The target is an archease domain-containing protein from the Terrabacteria group.

Target sequence: MLIQPYEVIEHTADVGIIAYGRSLEELFANAAVGMMSFLIDLASVRLSQQRTVTADADDREGLLIAWLNELLVLLNADGFVPGRFTVRDLTDTRLRADVAGEPVDPTRHRFHLDVKAATYHTLEIKQDGLWQARVIFDV

Starting minibinder sequence: SREEVEEIVKRFRELIEEAIREYGGEGNEEVLEEIRKLAKEYEEKIRKAADDIGRAERLARYYFARLQSDLRKAARAQ

Here is the predicted structure of the unmutated complex.
Amino acid sequence: MLIQPYEVIEHTADVGIIAYGRSLEELFANAAVGMMSFLIDLASVRLSQQRTVTADADDREGLLIAWLNELLVLLNADGFVPGRFTVRDLTDTRLRADVAGEPVDPTRHRFHLDVKAATYHTLEIKQDGLWQARVIFDV
Amino acid sequence: SREEVEEIVKRFRELIEEAIREYGGEGNEEVLEEIRKLAKEYEEKIRKAADDIGRAERLARYYFARLQSDLRKAARAQ
């Protein structure tokens, strides 16, 4: 079954998404796709390497924020551009994910919007048919 | 090395406290407490990168930018 993974929302001076998923694992993966799509055209990212990403938090909402911010750490500290996301071991407080992508290549990668962080501002995870999450980003 | 990463952490802490003095003197004690708590968490993450000083320095720079952004947003809120 095909679903729309996310949609972009505008919120005054910030940007954000509403992400969707048939499961929480898919929701977290689609939120990552939405966030990264602000920064780079994901179709341009080669999936030549893989990293394991883990995150911990006190609750599900915090875990989503920690997950997204760990991807920004991966990009900014490790120079690895994430392009595909498979969330594997998801509880309310922990996750493990496989992240495919490649090292930053200044000759091929064109970055657009600089996302500094995923934030708690109006953060909401709910299920209404599909799972959905609203996330606002600091740019 | 551990000694090198501790210098990075020391500089990170000094920069955060300077930023707090610039933005935080406007009475947002709860926000400032949260910023200091986050800064302590980031210090430990920087220390875990002691084997790769370049990475530790990039982490410190990135974490400072995040906290500085939080301080700027708190200063703009009325």
């Amino acid at each position: 079954m095909l679903i729309q993974p996310y949609e972009v929302i505008e919120h005054t001076a910030d940007v954000g998404i509403i992400a969707y998923g048939r499961s929480l694992e898919e929701l977290f993966a689609n939120a990552a796709v939405g966030m990264m799509s602000f920064l780079i055209d994901l179709a341009s990212v080669r999936l030549s390497q893989q990293r394991t990403v883990t995150a911990d938090a006190d609750d599900r909402e915090g875990l989503l924020i920690a997950w997204l911010n760990e991807l920004l750490v991966l990009l900014n500290a490790d120079g690895f551009v994430p392009g595909r996301f498979t969330v594997r071991d998801l509880t309310d407080t922990r996750l493990r994910a496989d992240v495919a992508g490649e090292p930053v290549d200044p000759t091929r990668h064109r970055f657009h919007l600089d996302v500094k962080a995923a934030t708690y501002h109006t953060l909401e995870i709910k299920q209404d048919g599909l799972w959905q999450a609203r996330v606002i980003f600091d740019v | 090395s551990r000694e090198e990463v501790e210098e990075i952490v020391k500089r990170f802490r000094e920069l955060i406290e300077e930023a707090i003095r610039e933005y935080g003197g406007e009475g947002n004690e709860e926000v400032l407490e949260e910023i200091r708590k986050l800064a302590k968490e980031y210090e430990e993450k920087i220390r875990k990168a002691a084997d790769d000083i370049g990475r530790a320095e990039r982490l410190a720079r990135y974490y400072f930018a995040r906290l500085q952004s939080d301080l700027r947003k708190a200063a703009r809120a009325q």

All structures and binding effects here are model predictions, so experiments might show something different.

What's the likely effect of R66K with K73R? In the starting design, which is the current lead, both positions lie on helix 3. Binder R66 rests against target N69 and A117, while binder K73 forms salt bridges with target D14 and D138.

Result: A predicted loss in binding, so the lead stays. No reliable placement on the target emerges. Both changes keep the positive charge, which suggests that side-chain shape matters at one position or both.

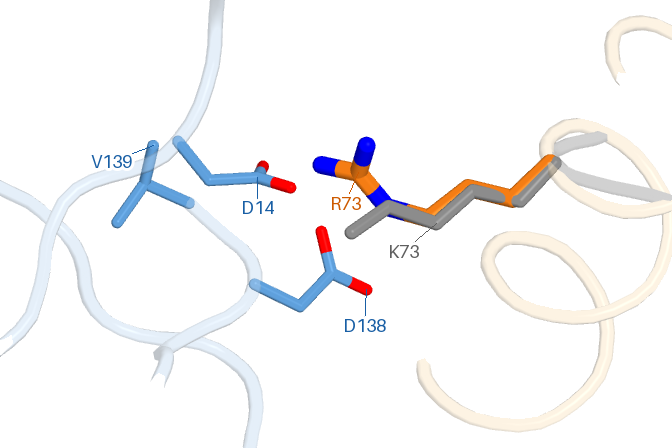
K73R overlaid on the earlier pose near target D14 and D138, with the old side chain gray, the new one orange and target residues blue. The close-ups each come from a single predicted structure, whose polar contacts are dashed; the text goes by what most predictions agree on, which may be fewer bonds.

Do Y63M, R66E and S69N compromise binding relative to the current lead? Binder Y63 touches target V73, binder R66 meets target N69 and A117, and binder S69 hydrogen-bonds to target D138.

Result: Yes, predicted binding suffers, and the changes are dropped. The binder's position becomes uncertain. A glutamate may be unwelcome on this acid-rich surface, but its effect cannot be separated from the others.

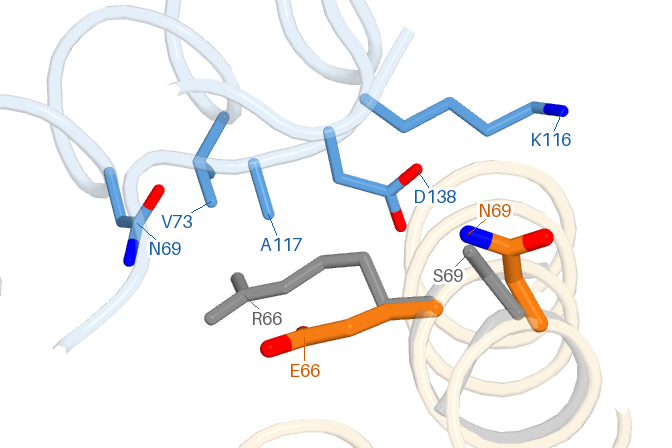
R66E and S69N overlaid on the earlier pose, beside target N69, A117 and D138.

Is pairing S69A with K73Q harmful or helpful to the complex? Binder S69 and K73 both make polar contacts with target D138, and the lysine also reaches target D14.

Result: Harmful, by prediction, and the lead is unchanged. The changes remove a hydroxyl and a charge near the same aspartate, but without a dependable model of the complex, the cause remains open.

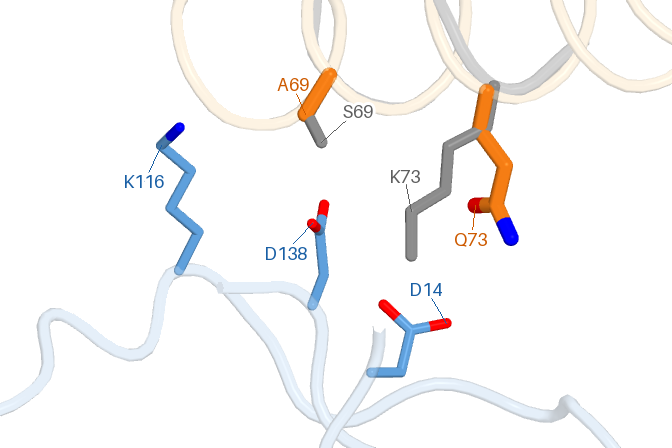
K73Q and S69A overlaid on the earlier pose, near target D14, K116 and D138.

Is binding diminished in the design with K45N, R58I and K73R? Binder K45, on helix 2, pairs with target E70. On helix 3, binder R58 hydrogen-bonds to the backbone of target A77, and binder K73 pairs with target D14 and D138.

Result: Yes, modelled binding is diminished, and nothing is kept. The design finds no clear seat on the target. Asparagine cannot form a salt bridge and an isoleucine side chain cannot hydrogen-bond, so either loss could contribute.

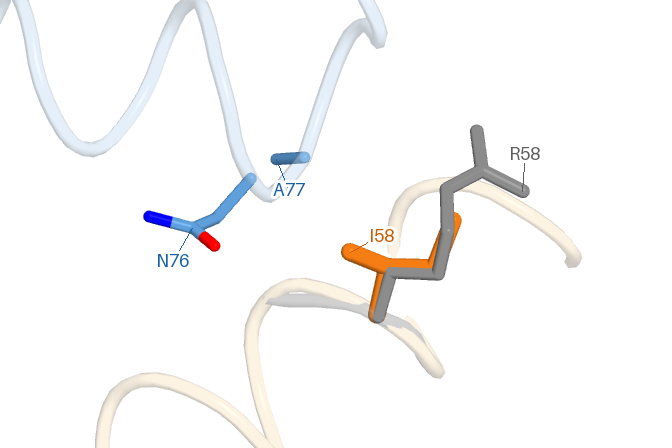
R58I overlaid on the earlier pose, beside target N76 and A77.

What's the likely effect of R55N, R58M and Y62R? Binder R55 pairs with target D78, and binder R58 bonds to the backbone of target A77. Binder Y62 lies against target L72, V73 and N76 and bonds to the backbone of target K116.

Result: Binding is predicted to weaken, so the lead stands. The new contacts cannot be read with confidence. Giving up an aromatic ring along with both arginines plausibly loosens the modelled hold on this target helix.

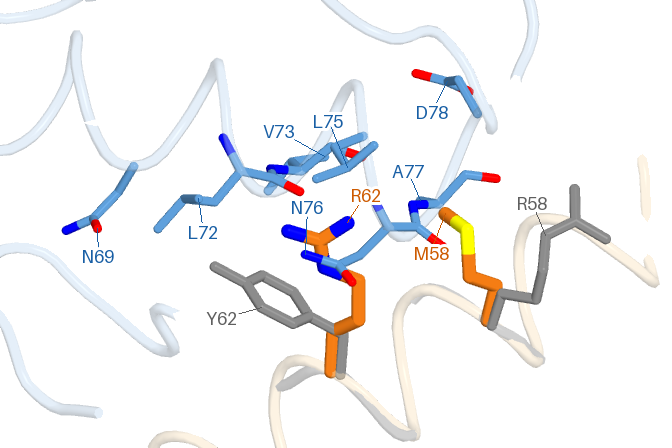
Y62R and R58M overlaid on the earlier pose, along target L72, V73, N76 and A77.

Do R58G and K73R compromise binding? Binder R58 reaches the backbone of target A77, while binder K73 bridges target D14 and D138.

Result: Yes, they are predicted to, and both are set aside. There is no trustworthy pose to explain why. Glycine removes the side chain and tends to destabilize helices, though K73R may share the responsibility.

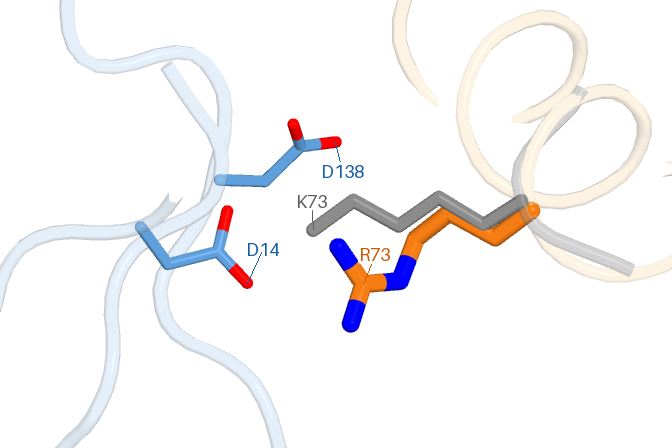
K73R overlaid on the earlier pose, next to target D14 and D138.

Are R55K, R66L and S69A harmful or helpful? Binder R55 forms a salt bridge with target D78, binder R66 touches target N69 and A117, and binder S69 bonds to target D138.

Result: Harmful in the model, so the lead remains. How this design would dock is unresolved. S69A has now appeared in two designs predicted to be weaker, but never alone, so it is only a suspect.

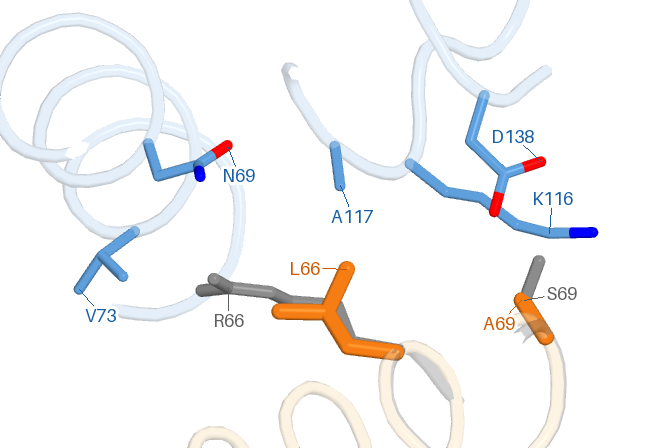
R66L and S69A overlaid on the earlier pose, near target N69, A117 and D138.

Is binding diminished with K45H, R58Y and L59E? Binder K45 pairs with target E70, while binder R58 and L59 both contact target A77.

Result: Yes, it is expected to fall, and the changes are discarded. No convincing arrangement emerges. Together they make the binder more negative, which probably suits the neighborhood of target E70 and D78 poorly.

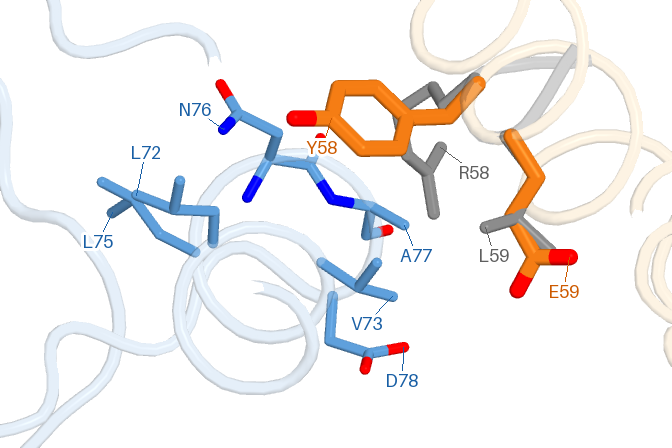
R58Y and L59E overlaid on the earlier pose, near target V73, A77 and D78.

What's the likely effect of Y62A, A65Q and R66L? Binder Y62 covers target L72, V73 and N76, binder A65 has no lasting target contact, and binder R66 meets target N69 and A117.

Result: An expected loss in binding, leaving the lead in place. The modelled placement is doubtful. Cutting tyrosine back to alanine removes much of its packing surface, which is one possible cause.

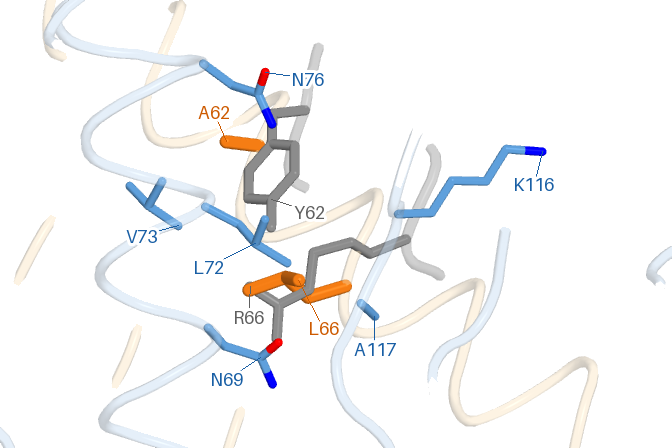
R66L and Y62A with target N69, L72, V73, N76 and A117.

Do R55Y and R58K compromise binding? Binder R55 lies against target A77 and pairs with target D78, while binder R58 bonds to the backbone of target A77.

Result: Yes, computed binding weakens, and neither is retained. The geometry is too uncertain to interpret. Tyrosine lacks the charge for a salt bridge, and lysine may not reproduce arginine's reach.

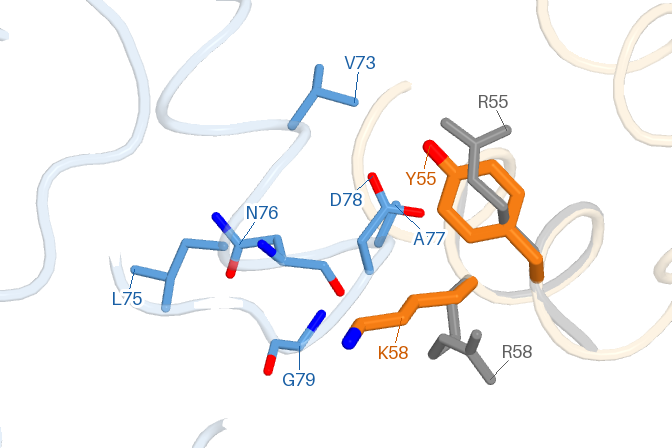
R55Y and R58K overlaid on the earlier pose, near target N76, A77 and D78.

Are E34R, R66F and D70N harmful or helpful? Binder E34, on helix 2, has no consistent partner. Binder R66 touches target N69 and A117, and binder D70 sits near the like charge of target D138.

Result: Helpful, with a large predicted gain. This design becomes the current lead, carrying all three changes forward.

Binder F66 spreads across target N69, L72, V73, K116 and A117. Binder N70 hydrogen-bonds to the backbone of target A118 and Y120, and binder R34 pairs with target D59 and leans on target Y120. The binder also shifts, bringing its K37 to target D58 and its L38 to target Y120. Its Y62 leaves target L72 and V73, and its L59 eases off target A77.

A broad, nonpolar ring probably suits the patch between the target's helix and strand, while the new arginine may help draw helix 2 toward the acidic loop. No single change can claim the gain.

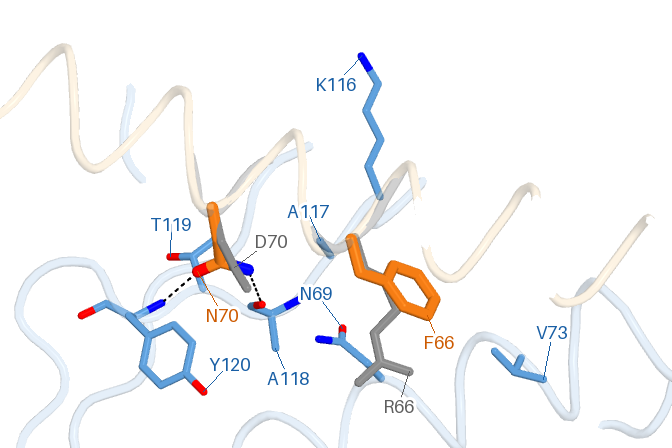
R66F and D70N, with the old binder overlaid on the new pose, near target V73, A117, A118 and Y120.

Is binding diminished with N70E and K73M? Binder N70 bonds to the backbone of target A118 and Y120. Binder K73 now pairs with target D14 and lies along target T119, H121 and D138.

Result: No, predicted binding is about the same, and the lead is kept. Binder E70 retains the backbone bond to target Y120, but not to target A118. Binder M73 touches target T119 and H121 without a salt bridge, and some helix 2 contacts lapse, including binder R34 with target D59. The retained packing may matter more here than charge.

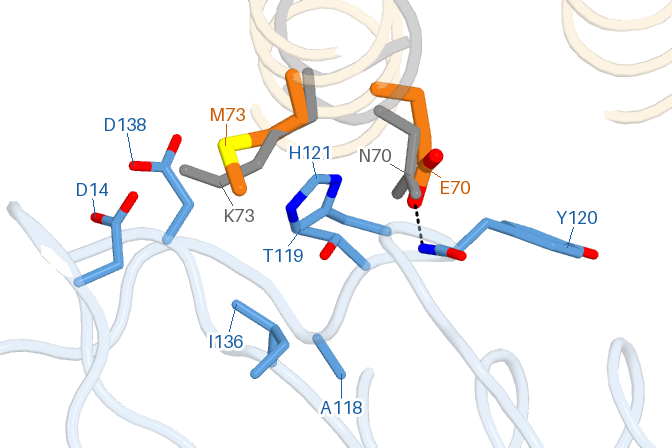
K73M and N70E near target D14, T119, Y120 and H121.

What's the likely effect of K37Y, E41D and L59P? On helix 2, binder K37 pairs with target D58, and binder E41 sits near the similarly charged target D56. On helix 3, binder L59 only grazes target V73 and A77.

Result: A large predicted loss in binding, so none is adopted. The binder no longer has a credible placement. Proline may disrupt helix 3, while the other changes remove a positive charge and leave an acid facing the target's aspartates.

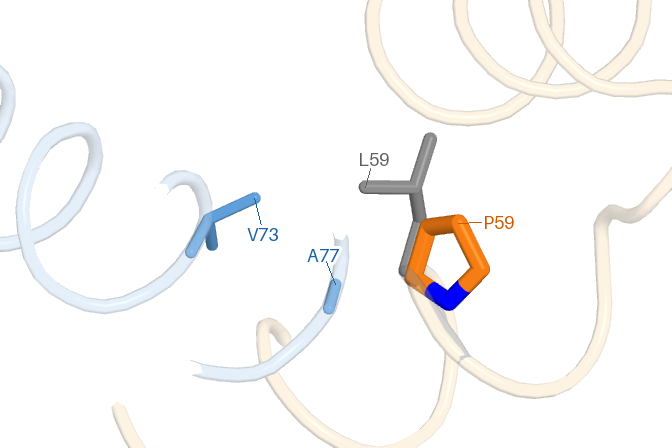
L59P overlaid on the earlier pose, beside target V73 and A77.

Do K37L, L38R and S69T compromise binding? Binder K37 pairs with target D58, binder L38 touches target Y120, and binder S69 hydrogen-bonds to target D138.

Result: No, the design roughly matches the lead in predicted binding and does not replace it. Binder L37 still touches target D58, binder R38 bonds to the backbone of target D56, and binder T69 rests on target A117 and D138. Target D138 also trades its salt bridge from binder R72 to binder K73. Gains and losses may simply balance.

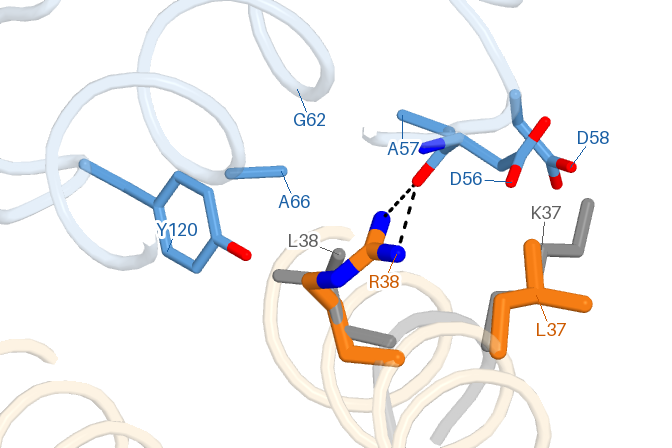
L38R and K37L near target D56, A57, D58 and Y120.

Are L38F, K45M and F66H harmful or helpful? Binder L38 touches target Y120, and binder K45 bonds to target T54 and pairs with target E70. Binder F66 covers target N69, L72, V73, K116 and A117.

Result: Harmful, the model predicts, so the lead holds. Binder F38 reaches target G62, A66 and Y120, but binder M45 only brushes target E70, and binder H66 keeps just target N69 and A117. Losing the lysine's polar contacts, using a smaller and more polar ring, or both, could explain the decline.

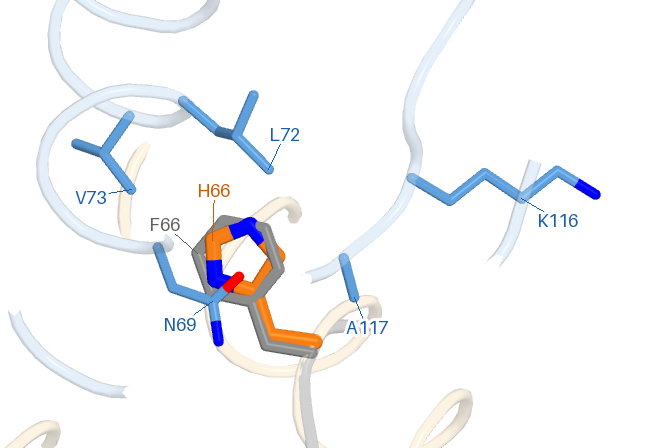
F66H among target N69, L72, V73, K116 and A117.

Is binding diminished with E41R and K73M? Binder E41 lies close to another acid, target D56. Binder K73 pairs with target D14 and touches target T119, H121 and D138.

Result: No, predicted binding is enhanced, and both changes pass into the new lead. Binder R41 lies against target D56 and A57, bonds to the latter's backbone and forms a salt bridge with target D58. Binder M73 touches target H121. Relief of charge repulsion at position 41 is a plausible reason, since K73M brought no gain alongside N70E, although neither change is tested alone.

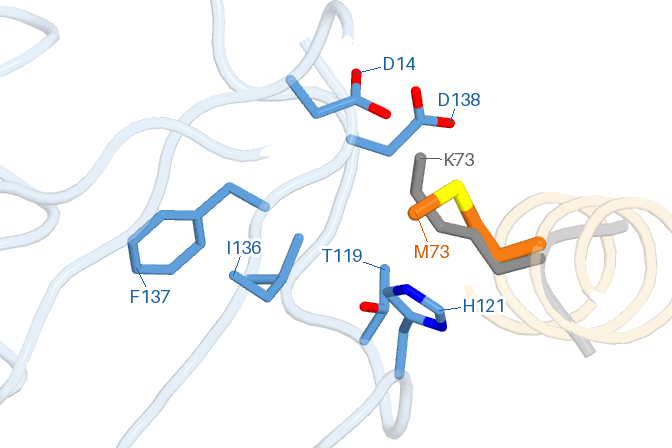
K73M near target D14, T119, H121 and D138.

What's the likely effect of L38I, E43A and F64L? Binder L38 rests on target Y120, while binder E43 on helix 2 and F64 on helix 3 make no persistent target contact.

Result: No real change in binding is expected, and the lead stays. Binder I38 still meets target Y120, and the other two positions remain out of contact. A few neighboring contacts shift, and binder R34 loses its bridge to target D59. Isoleucine seems an adequate substitute for leucine here.

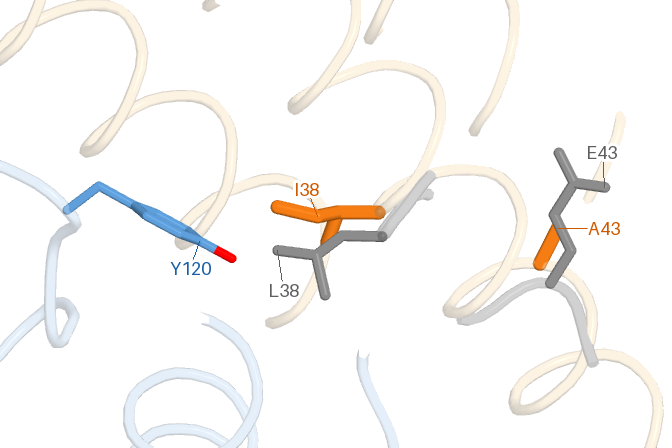
L38I and E43A shown with target Y120.

Do K37R, N70D and M73K compromise binding? Binder K37 pairs with target D58, binder N70 bonds to the backbone of target A118 and Y120, and binder M73 touches target H121.

Result: No, computed binding is about level with the lead, which is retained. Binder R37 keeps the salt bridge, binder D70 keeps the bond to target Y120, and binder K73 regains target D14, while several helix 2 contacts rearrange. Positions 70 and 73 are back to their starting residues, which suggests that the earlier gains rest more on other positions.

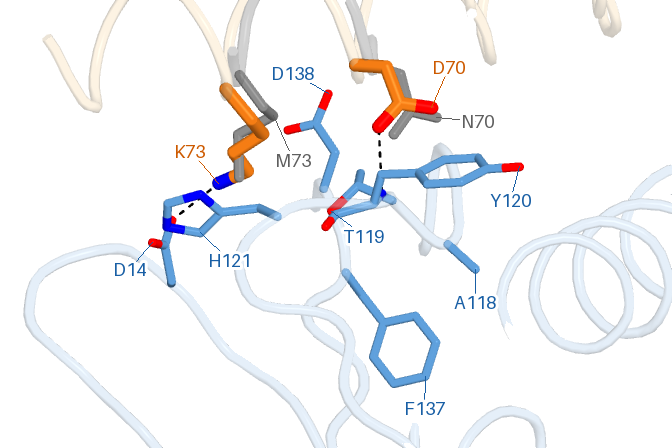
M73K and N70D near target D14, T119, Y120, H121 and D138.

Are L38V, R41L and S69N harmful or helpful? Binder L38 touches target Y120, binder R41 engages target D56, A57 and D58, and binder S69 bonds to target D138.

Result: Neither; the prediction is roughly neutral, and the changes are not carried forward. Binder V38 scarcely reaches target Y120, binder L41 touches only target A57, and binder N69 preserves the hydrogen bond to target D138. Since leucine is tolerated at position 41, removing the acid there may matter more than adding a salt bridge.

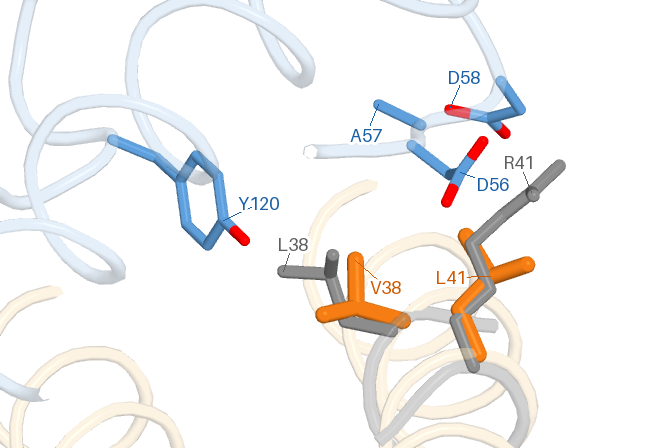
R41L and L38V near target D56, A57, D58 and Y120.

The best design overall carries E34R, E41R, R66F, D70N and K73M, and is predicted to bind far better than the start.

Final sequence: SREEVEEIVKRFRELIEEAIREYGGEGNEEVLERIRKLAKRYEEKIRKAADDIGRAERLARYYFAFLQSNLRMAARAQ

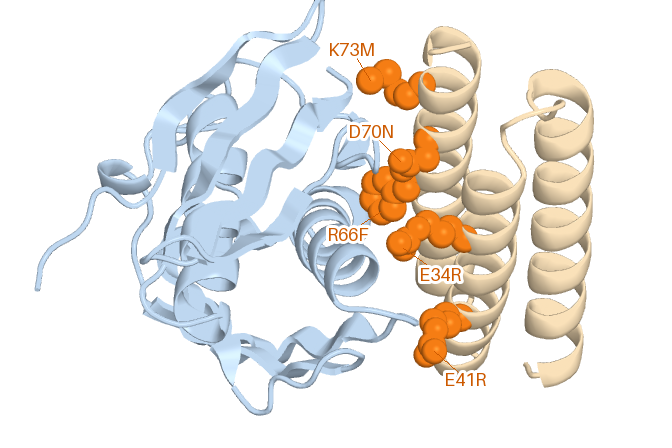
The whole final complex, with the target pale blue, the binder pale orange and side chains that differ from the start as orange spheres.

Against this target, the predictions favor a nonpolar center flanked by polar and positively charged side chains. At the center, binder position 66 does best with phenylalanine, spanning target N69, L72, V73, K116 and A117. Beside it, binder Y62 covers target N76 and A77, and binder Y63 meets target E70 and V73.

On helix 2, the favored design sets binder R34, K37 and R41 against the target's acidic stretch from D56 to D59, and binder K45 against target T54 and E70. Leucine is tolerated at 37 or 41, so avoiding negative charge here appears more important than any one salt bridge. On helix 3, binder R55 and R58 hold target D78 and A77, while binder R72 and R76 pair with target D138 and D14.

There is more freedom near the target's loop from T119 to H121 and its neighbor D138. The predictions accept serine, threonine or asparagine at binder position 69, an amide or acid that bonds to the target backbone at 70, and methionine or lysine at 73.

They disfavor designs that put proline or glycine into helix 3, replace binder K45, R55, R58, Y62 or Y63, or exchange binder F66 for histidine. Each of those changes comes with others, so the cautions apply most firmly to the combinations tried.